# Mutations in an antibody Fv designed against ribonuclease P protein component 1

The target was ribonuclease P protein component 1 from a Candidatus Diapherotrites archaeon.

Target sequence: MLKTEHYCITPENILAHELIGLEARVSNSSDVSREGLKGKVIDETKNTLVIESKGIEKIVPKNEAEFEFKLGKENVKVDGKKILYKPEQRVKVLWRKKNE

Starting Fv, numbered sequentially along each chain: VH: QVQLQQSGDDLVKPGASVKLSCKASGYTIIDFPMDWIKQRPGQGLEWIGRIATRRGKVYYNEIFKGKATLTVDISSSTAYIQLSSLSSEDSAVYFCARIGDDHDQLAYWGQGTSVTVSS VL: DIQMTQSPASLSASVGETVTITCRTSGDVSNEFAWYQQKQGKSPQLLVYNANNLADGVPSRFSGSGSVTQYTLKISSLQPEDFGNYYCQHYYELPLTFGGGTKVEIK

Here is the predicted structure of the unmutated complex.
Amino acid sequence: MLKTEHYCITPENILAHELIGLEARVSNSSDVSREGLKGKVIDETKNTLVIESKGIEKIVPKNEAEFEFKLGKENVKVDGKKILYKPEQRVKVLWRKKNE
Amino acid sequence: QVQLQQSGDDLVKPGASVKLSCKASGYTIIDFPMDWIKQRPGQGLEWIGRIATRRGKVYYNEIFKGKATLTVDISSSTAYIQLSSLSSEDSAVYFCARIGDDHDQLAYWGQGTSVTVSS
Amino acid sequence: DIQMTQSPASLSASVGETVTITCRTSGDVSNEFAWYQQKQGKSPQLLVYNANNLADGVPSRFSGSGSVTQYTLKISSLQPEDFGNYYCQHYYELPLTFGGGTKVEIK
């Protein structure tokens, strides 16, 4: 079995990747005031993403939102309920599932 | 109730520096950025910059880079602006302001601090 | 940077008149747009945000409208306390910029 020598963020593996530094948009939210919120992910906890735009940092609960992450010219939609892990744990758990 | 209490007016000499304060109450200062605005006598409003108070990152209007330095002391809930190498063009009223709870307009304003640079 | 062109620079009006102040932007600001009133020696006070939302405590004689690059503040039935300076401002991107202001004076 060939182990991956390098790791690229793709639509297929984004859930197993660290999200800090990605451009994101809240494409759907149970809190309507958060819909359309966009910016750079600057922090992540088990239950939240922190998105920054224009020097304004907004905390978005993962369980209430769908996010679009920008990967080059593509956008990848991610249901926030699927990423309810601490960032370091999310990478481990979802990478393992993908390679099983 | 959100309140922004600014330091008292200053009369300063050309070439000196001055540090103005903006004490925030009625909310937790790291939950919102703080903006600073300049108004010269009889003139309009100029945005100086914004400090993201949680991390201390500053976003300057290009024309104020090197003139203004924005800082925050979280423990005292106080934001600061330092103005260096003062000249007559720095004579103005300086406001701190905070965005609204749900939208990004400047909803809360300090009373302003007048800086006069003497000749 | 987004430039703000506010007009008129000044106007004179009588109590009870309706006045209109206009602001043009050099780029689309997507209704991230506010109006402020500033009386002599005081801080600016928010009147309108998101182009057409009245701030709390602002009388209904004030209204905002517009979209894309043209925005308008209307004051219906002008009152004595409405005389002062008015500024438009966008918050679509940094830097934030303000219009040059409109002085509203009693005739």

All structures and binding effects were computed predictions, not measurements.

## Trial 1

Heavy-chain I99G — call: predicted to be far worse than the starting design. Ile99, in CDR-H3, had packed against target Ile56, and the glycine variant could not be docked reliably. Removing the side chain probably cost hydrophobic contact and loosened the loop.

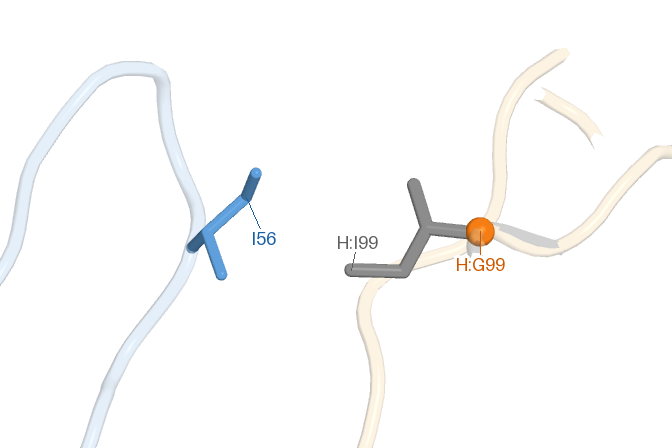
Heavy-chain I99G on the earlier pose beside target Ile56, with old side chains gray, new ones orange and target residues blue. In every panel, a dashed line is a polar contact in that particular model; only those that persist from model to model count as bonds in the text.

## Trial 2

Light-chain E32A was evaluated. This binder was predicted to bind much more weakly than the current lead, still the starting design. Glu32, in CDR-L1, had formed a salt bridge with target Lys54. Alanine gave no dependable pose, suggesting that the lysine needed this acidic partner.

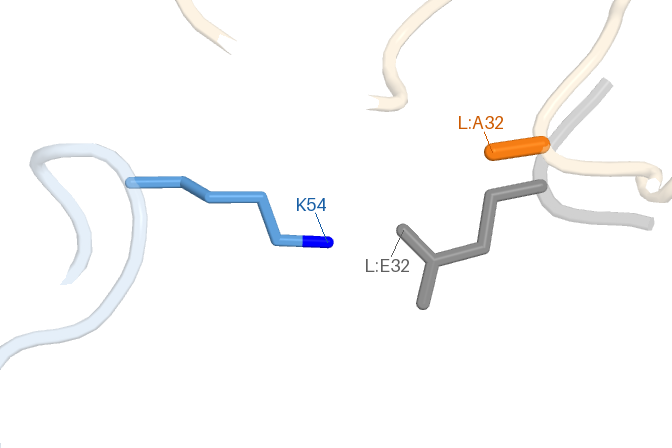
Light-chain E32A beside target Lys54.

## Trial 3

Heavy-chain P33I with light-chain Y91W and L94F: a much worse binder, by prediction. Heavy-chain Pro33 had grazed target Gly55 and Ile56. In CDR-L3, the Tyr91 backbone had hydrogen-bonded to target Lys54, against which Leu94 packed. No convincing complex emerged; the larger replacements may together have crowded this target loop.

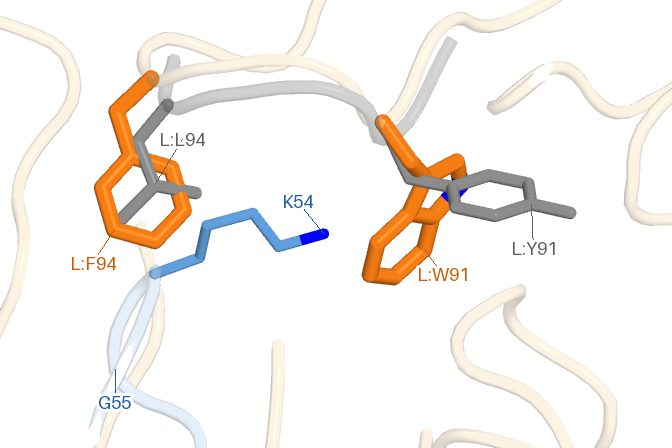
Light-chain L94F and Y91W on the earlier pose, with target Lys54 and Gly55.

## Trial 4

Heavy-chain P33I and D104F with light-chain Y91D — call: far worse in the model. Heavy-chain Asp104 had formed salt bridges with target Lys54 and Lys58 and packed on Ile56. Phenylalanine could not pair with those charges, but with the other mutations present and the pose unresolved, the cause remained uncertain.

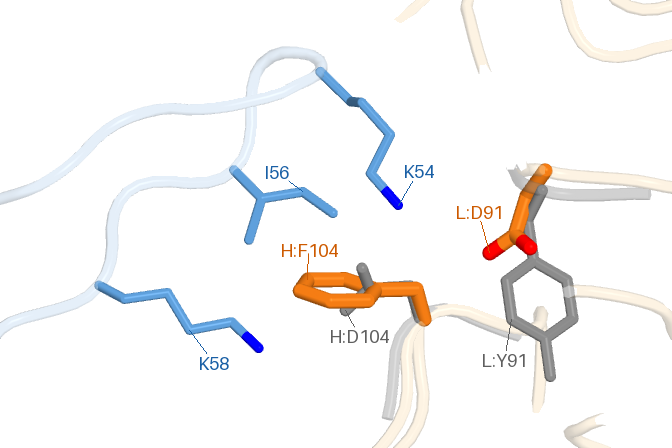
Heavy-chain D104F and light-chain Y91D on the earlier pose, with target Lys54, Ile56 and Lys58.

## Trial 5

Heavy-chain R54Y, V58A and D104E were evaluated. This binder was predicted to bind more strongly than the current lead and replaced it.

In CDR-H2, Arg54 had formed a salt bridge with target Glu57. Tyr54 instead packed across target Asp43, Val50, Glu57 and Ile59, hydrogen-bonded to Asp43 and made a backbone hydrogen bond with Glu57. A ring with a polar tip plausibly suited this partly hydrophobic, partly acidic strand surface.

Nearby, heavy-chain Thr53 and Arg55 gained backbone hydrogen bonds with target Glu57, although Arg55 stopped packing on it, and heavy-chain Ala52 settled against target Gly55. Heavy-chain Glu104 kept the contacts with target Lys54 and Ile56 but lost the Lys58 salt bridge. Heavy-chain position 58 made no lasting contact before or after. No mutation could be credited alone.

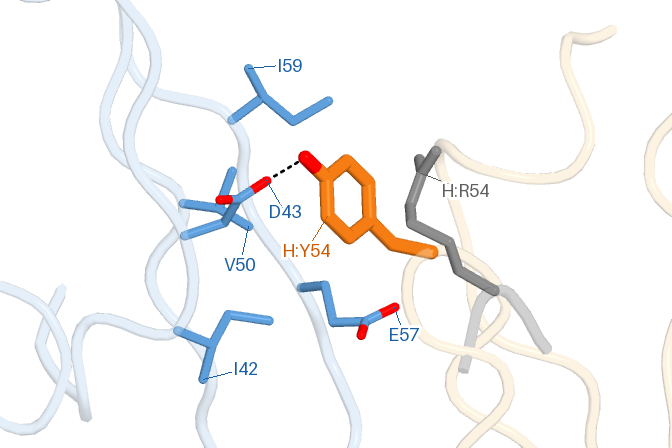
Heavy-chain R54Y with target Ile42, Asp43, Val50, Glu57 and Ile59.

## Trial 6

Heavy-chain R50L and Y59R with light-chain L94W: a much worse predicted binder. Heavy-chain Arg50 had hydrogen-bonded to the target Lys54 backbone and heavy-chain Tyr59 to target Glu52, both also packing on Gly55. The variant had no reliable pose, perhaps because these bonds were disrupted or because tryptophan crowded target Lys54.

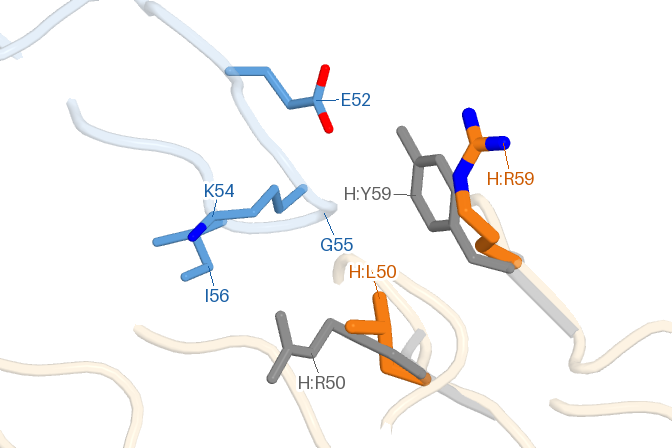
Heavy-chain Y59R and R50L on the earlier pose, with target Glu52, Lys54, Gly55 and Ile56.

## Trial 7

Heavy-chain Y54H — call: predicted to be far worse. Histidine hydrogen-bonded to target Glu57 but lost tyrosine's packing and its bond to target Asp43. Despite some new packing elsewhere, heavy-chain Pro33, Ala52 and Thr53 also lost contacts. The smaller, more polar ring apparently could not span the patch.

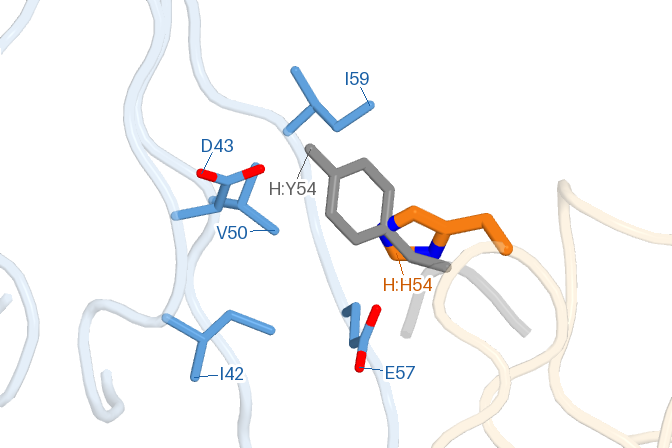
Heavy-chain Y54H with target Ile42, Asp43, Val50, Glu57 and Ile59.

## Trial 8

Heavy-chain R55S was evaluated. This binder was expected to bind more strongly than the current lead and was carried forward. Arg55 had packed on target Ile42 and formed a salt bridge with Glu57. Serine gave up both, kept the backbone hydrogen bond with Glu57 and added a side-chain one. A short hydroxyl may have been cheaper to immobilize than a long, flexible arginine.

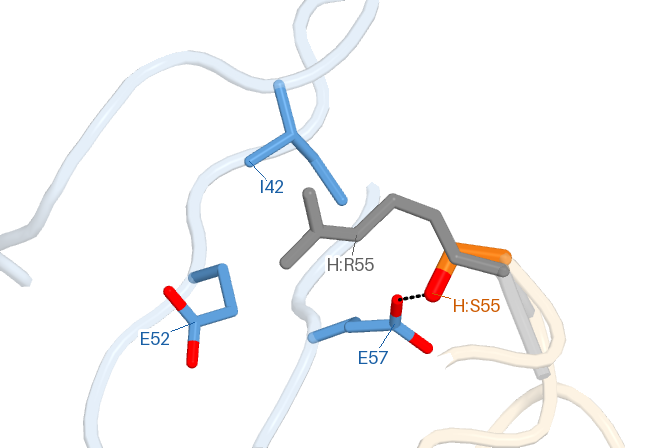
Heavy-chain R55S with target Ile42, Glu52 and Glu57.

## Trial 9

Heavy-chain Y54F: a worse binder, as modelled. Phenylalanine retained most of the packing and the backbone bond with target Glu57, but exchanged contact with target Ile59 for Ile42 and lost the hydrogen bond to Asp43. The milder penalty than with histidine suggested that the benzene ring did much of the work and the hydroxyl added to it.

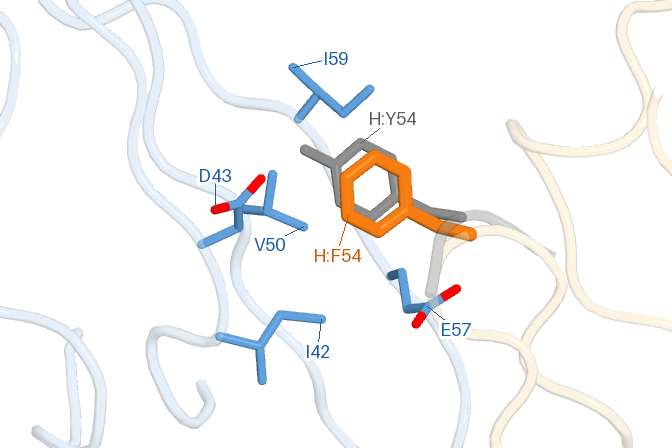
Heavy-chain Y54F with target Ile42, Asp43, Val50, Glu57 and Ile59.

## Trial 10

Heavy-chain D31S and A52L with light-chain L94A — call: computed to be far worse. Heavy-chain Asp31 had only brushed target Glu57, whereas Ala52 had packed on target Gly55 and Glu57. No credible pose was found. Leucine may have overfilled that space, while light-chain Ala94 offered less surface to target Lys54.

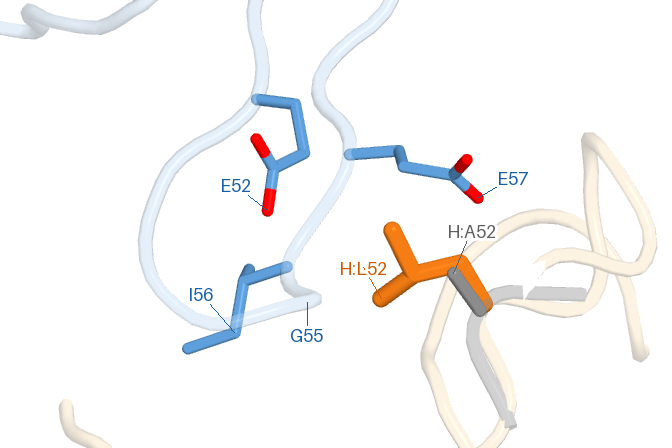
Heavy-chain A52L on the earlier pose, with target Glu52, Gly55, Ile56 and Glu57.

## Trial 11

Heavy-chain A52S and Y54R with light-chain Y91S were evaluated. This binder was predicted to bind much more weakly than the current lead. Heavy-chain Arg54 regained its salt bridge with target Glu57 but left Asp43, Val50 and Ile59, while heavy-chain Ser52 traded packing for a hydrogen bond to Glu57. Light-chain Ser91 kept its backbone bond with target Lys54, but light-chain Tyr92 and heavy-chain Thr53 lost their backbone bonds. The new polar contacts apparently could not offset these losses.

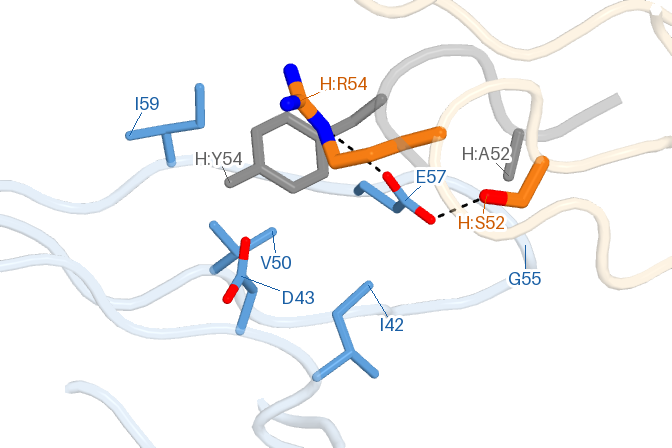
Heavy-chain Y54R and A52S with target Ile42, Asp43, Val50, Gly55, Glu57 and Ile59.

## Trial 12

Heavy-chain Y54W: a much worse predicted binder. Tryptophan could not be placed with confidence. Its fused rings were probably the wrong size or shape for the patch, and it lacked the hydroxyl that had reached target Asp43.

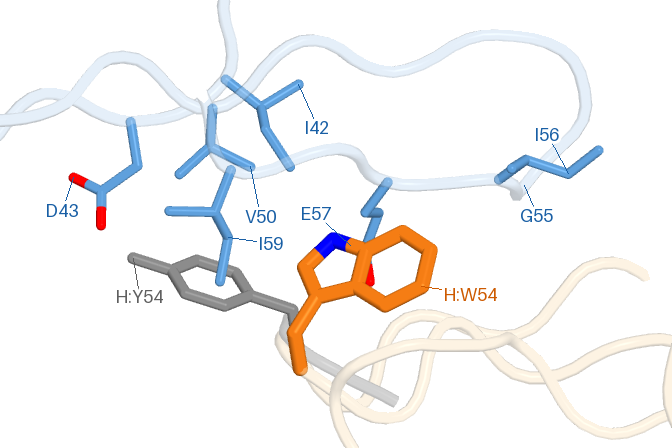
Heavy-chain Y54W on the earlier pose, with target Ile42, Asp43, Val50, Gly55, Ile56, Glu57 and Ile59.

## Trial 13

Heavy-chain R50E — call: far worse, by prediction. Arg50 had hydrogen-bonded to the target Lys54 backbone and packed on Gly55; glutamate left the pose undetermined. Like the earlier leucine, it was shorter and could not donate to a backbone carbonyl, which may explain the result.

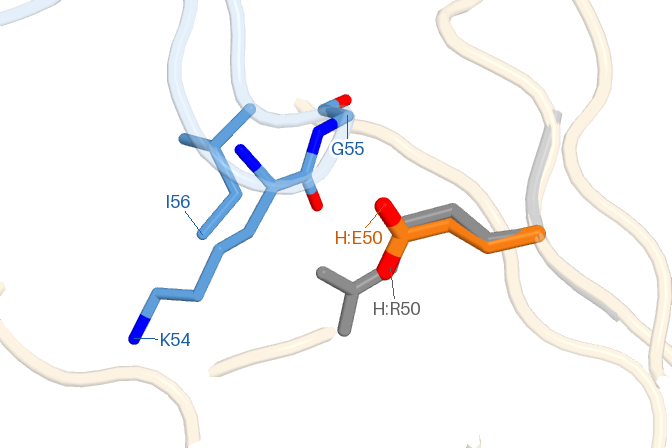
Heavy-chain R50E on the earlier pose, with target Lys54, Gly55 and Ile56.

## Trial 14

Heavy-chain D31L, G56R and L106F were evaluated. This binder was predicted to bind more strongly than the current lead and succeeded it. In CDR-H1, Leu31 grazed target Ile59 as well as Glu57, and removing an acid near that glutamate may have eased repulsion. Heavy-chain positions 56 and 106 made no steady contact before or after, so the contacts did not clearly explain the gain.

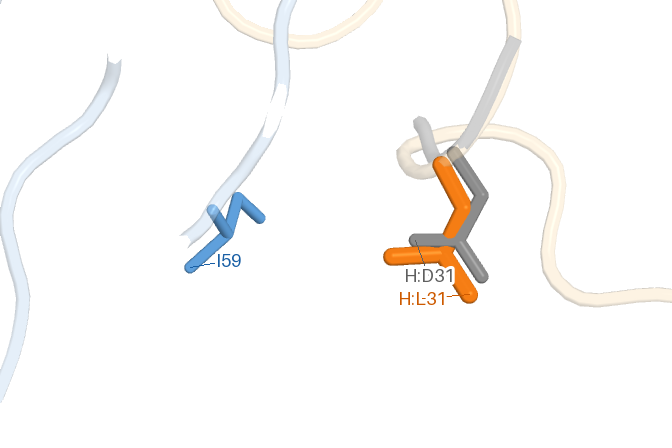
Heavy-chain D31L beside target Ile59.

## Trial 15

Heavy-chain G100A and D102N with light-chain N52D: essentially no change in predicted binding, so the current lead was kept. None of the original residues had engaged the target steadily. Afterwards only heavy-chain Asn102 reached it, skimming target Ser33.

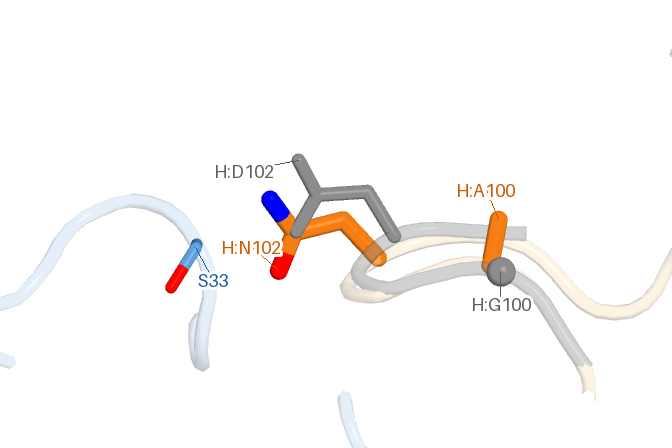
Heavy-chain D102N and G100A with target Ser33.

## Trial 16

Heavy-chain M34I and D102N with light-chain N52D — call: no appreciable predicted difference, and none was retained. Heavy-chain Asn102 again brushed target Ser33, apparently too lightly to matter. The other positions stayed clear of the target.

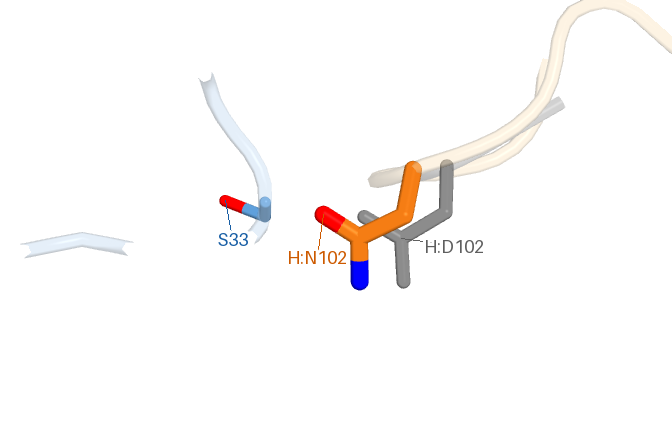
Heavy-chain D102N beside target Ser33.

## Trial 17

Heavy-chain Y54F, S55R and G100A were evaluated. This binder was expected to bind more weakly than the current lead. Phe54 lost the hydrogen bond to target Asp43 and the packing on Ile59. Arg55 recovered its contact with target Ile42 and its Glu57 salt bridge, while Ala100 made no stable contact. The result agreed with the single-mutation preferences for heavy-chain Tyr54 and Ser55.

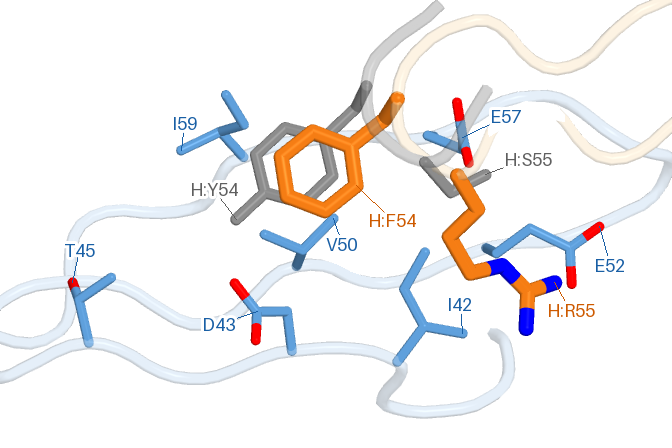
Heavy-chain Y54F and S55R with target Ile42, Asp43, Thr45, Val50, Glu52, Glu57 and Ile59.

## Trial 18

Heavy-chain D102N and H103S with light-chain V29I: little or no change in modelled binding, leaving the current lead in place. Apart from heavy-chain Asn102 grazing target Ser33, these positions had no steady contact in either design.

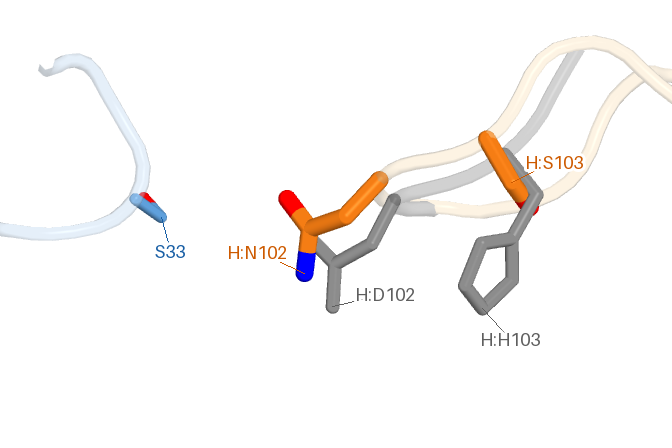
Heavy-chain D102N and H103S with target Ser33.

## Final design and target preferences

The best design came from trial 14 and carried heavy-chain D31L, R54Y, R55S, G56R, V58A, D104E and L106F. It was predicted to bind far better than the starting Fv, with moderate confidence in its interface.

Final sequence: VH: QVQLQQSGDDLVKPGASVKLSCKASGYTIILFPMDWIKQRPGQGLEWIGRIATYSRKAYYNEIFKGKATLTVDISSSTAYIQLSSLSSEDSAVYFCARIGDDHEQFAYWGQGTSVTVSS VL: DIQMTQSPASLSASVGETVTITCRTSGDVSNEFAWYQQKQGKSPQLLVYNANNLADGVPSRFSGSGSVTQYTLKISSLQPEDFGNYYCQHYYELPLTFGGGTKVEIK

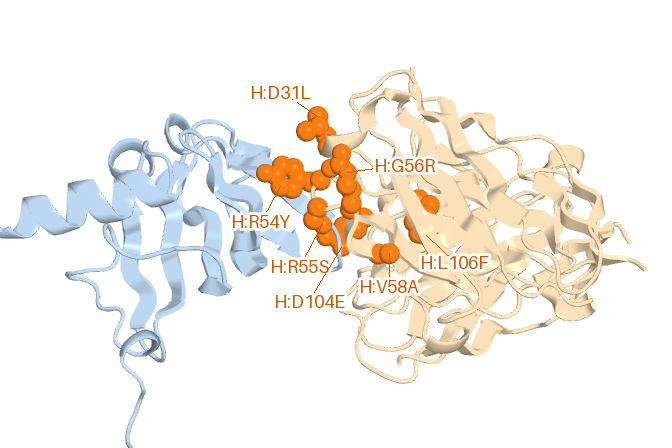
The final complex, with the target pale blue, the binder pale orange and side chains differing from the start as orange spheres.

The predictions favored a binder that gripped the target's Lys54–Gly55 loop and adjoining strands. Target Lys54 was held by acidic light-chain Glu32 and heavy-chain Glu104, the backbones of light-chain Tyr91 and Tyr92, and packing from light-chain Leu94. Heavy-chain Arg50 supplied a long donor to its backbone, Ile99 a hydrophobic partner for target Ile56, and Tyr59 a hydrogen bond to target Glu52. On the strands, the models preferred heavy-chain Tyr54 over target Asp43, Val50 and Ile59, with a small, polar heavy-chain Ser55 beside target Glu57.

The predictions disfavored trimming heavy-chain Ile99, neutralizing light-chain Glu32, reversing the charge of heavy-chain Arg50 and every tested alternative to heavy-chain Tyr54. Arginines paired with target Glu57 fared worse than neutral, well-fitting side chains. Added bulk around the target loop also appeared unfavorable, although it was tested only in combinations.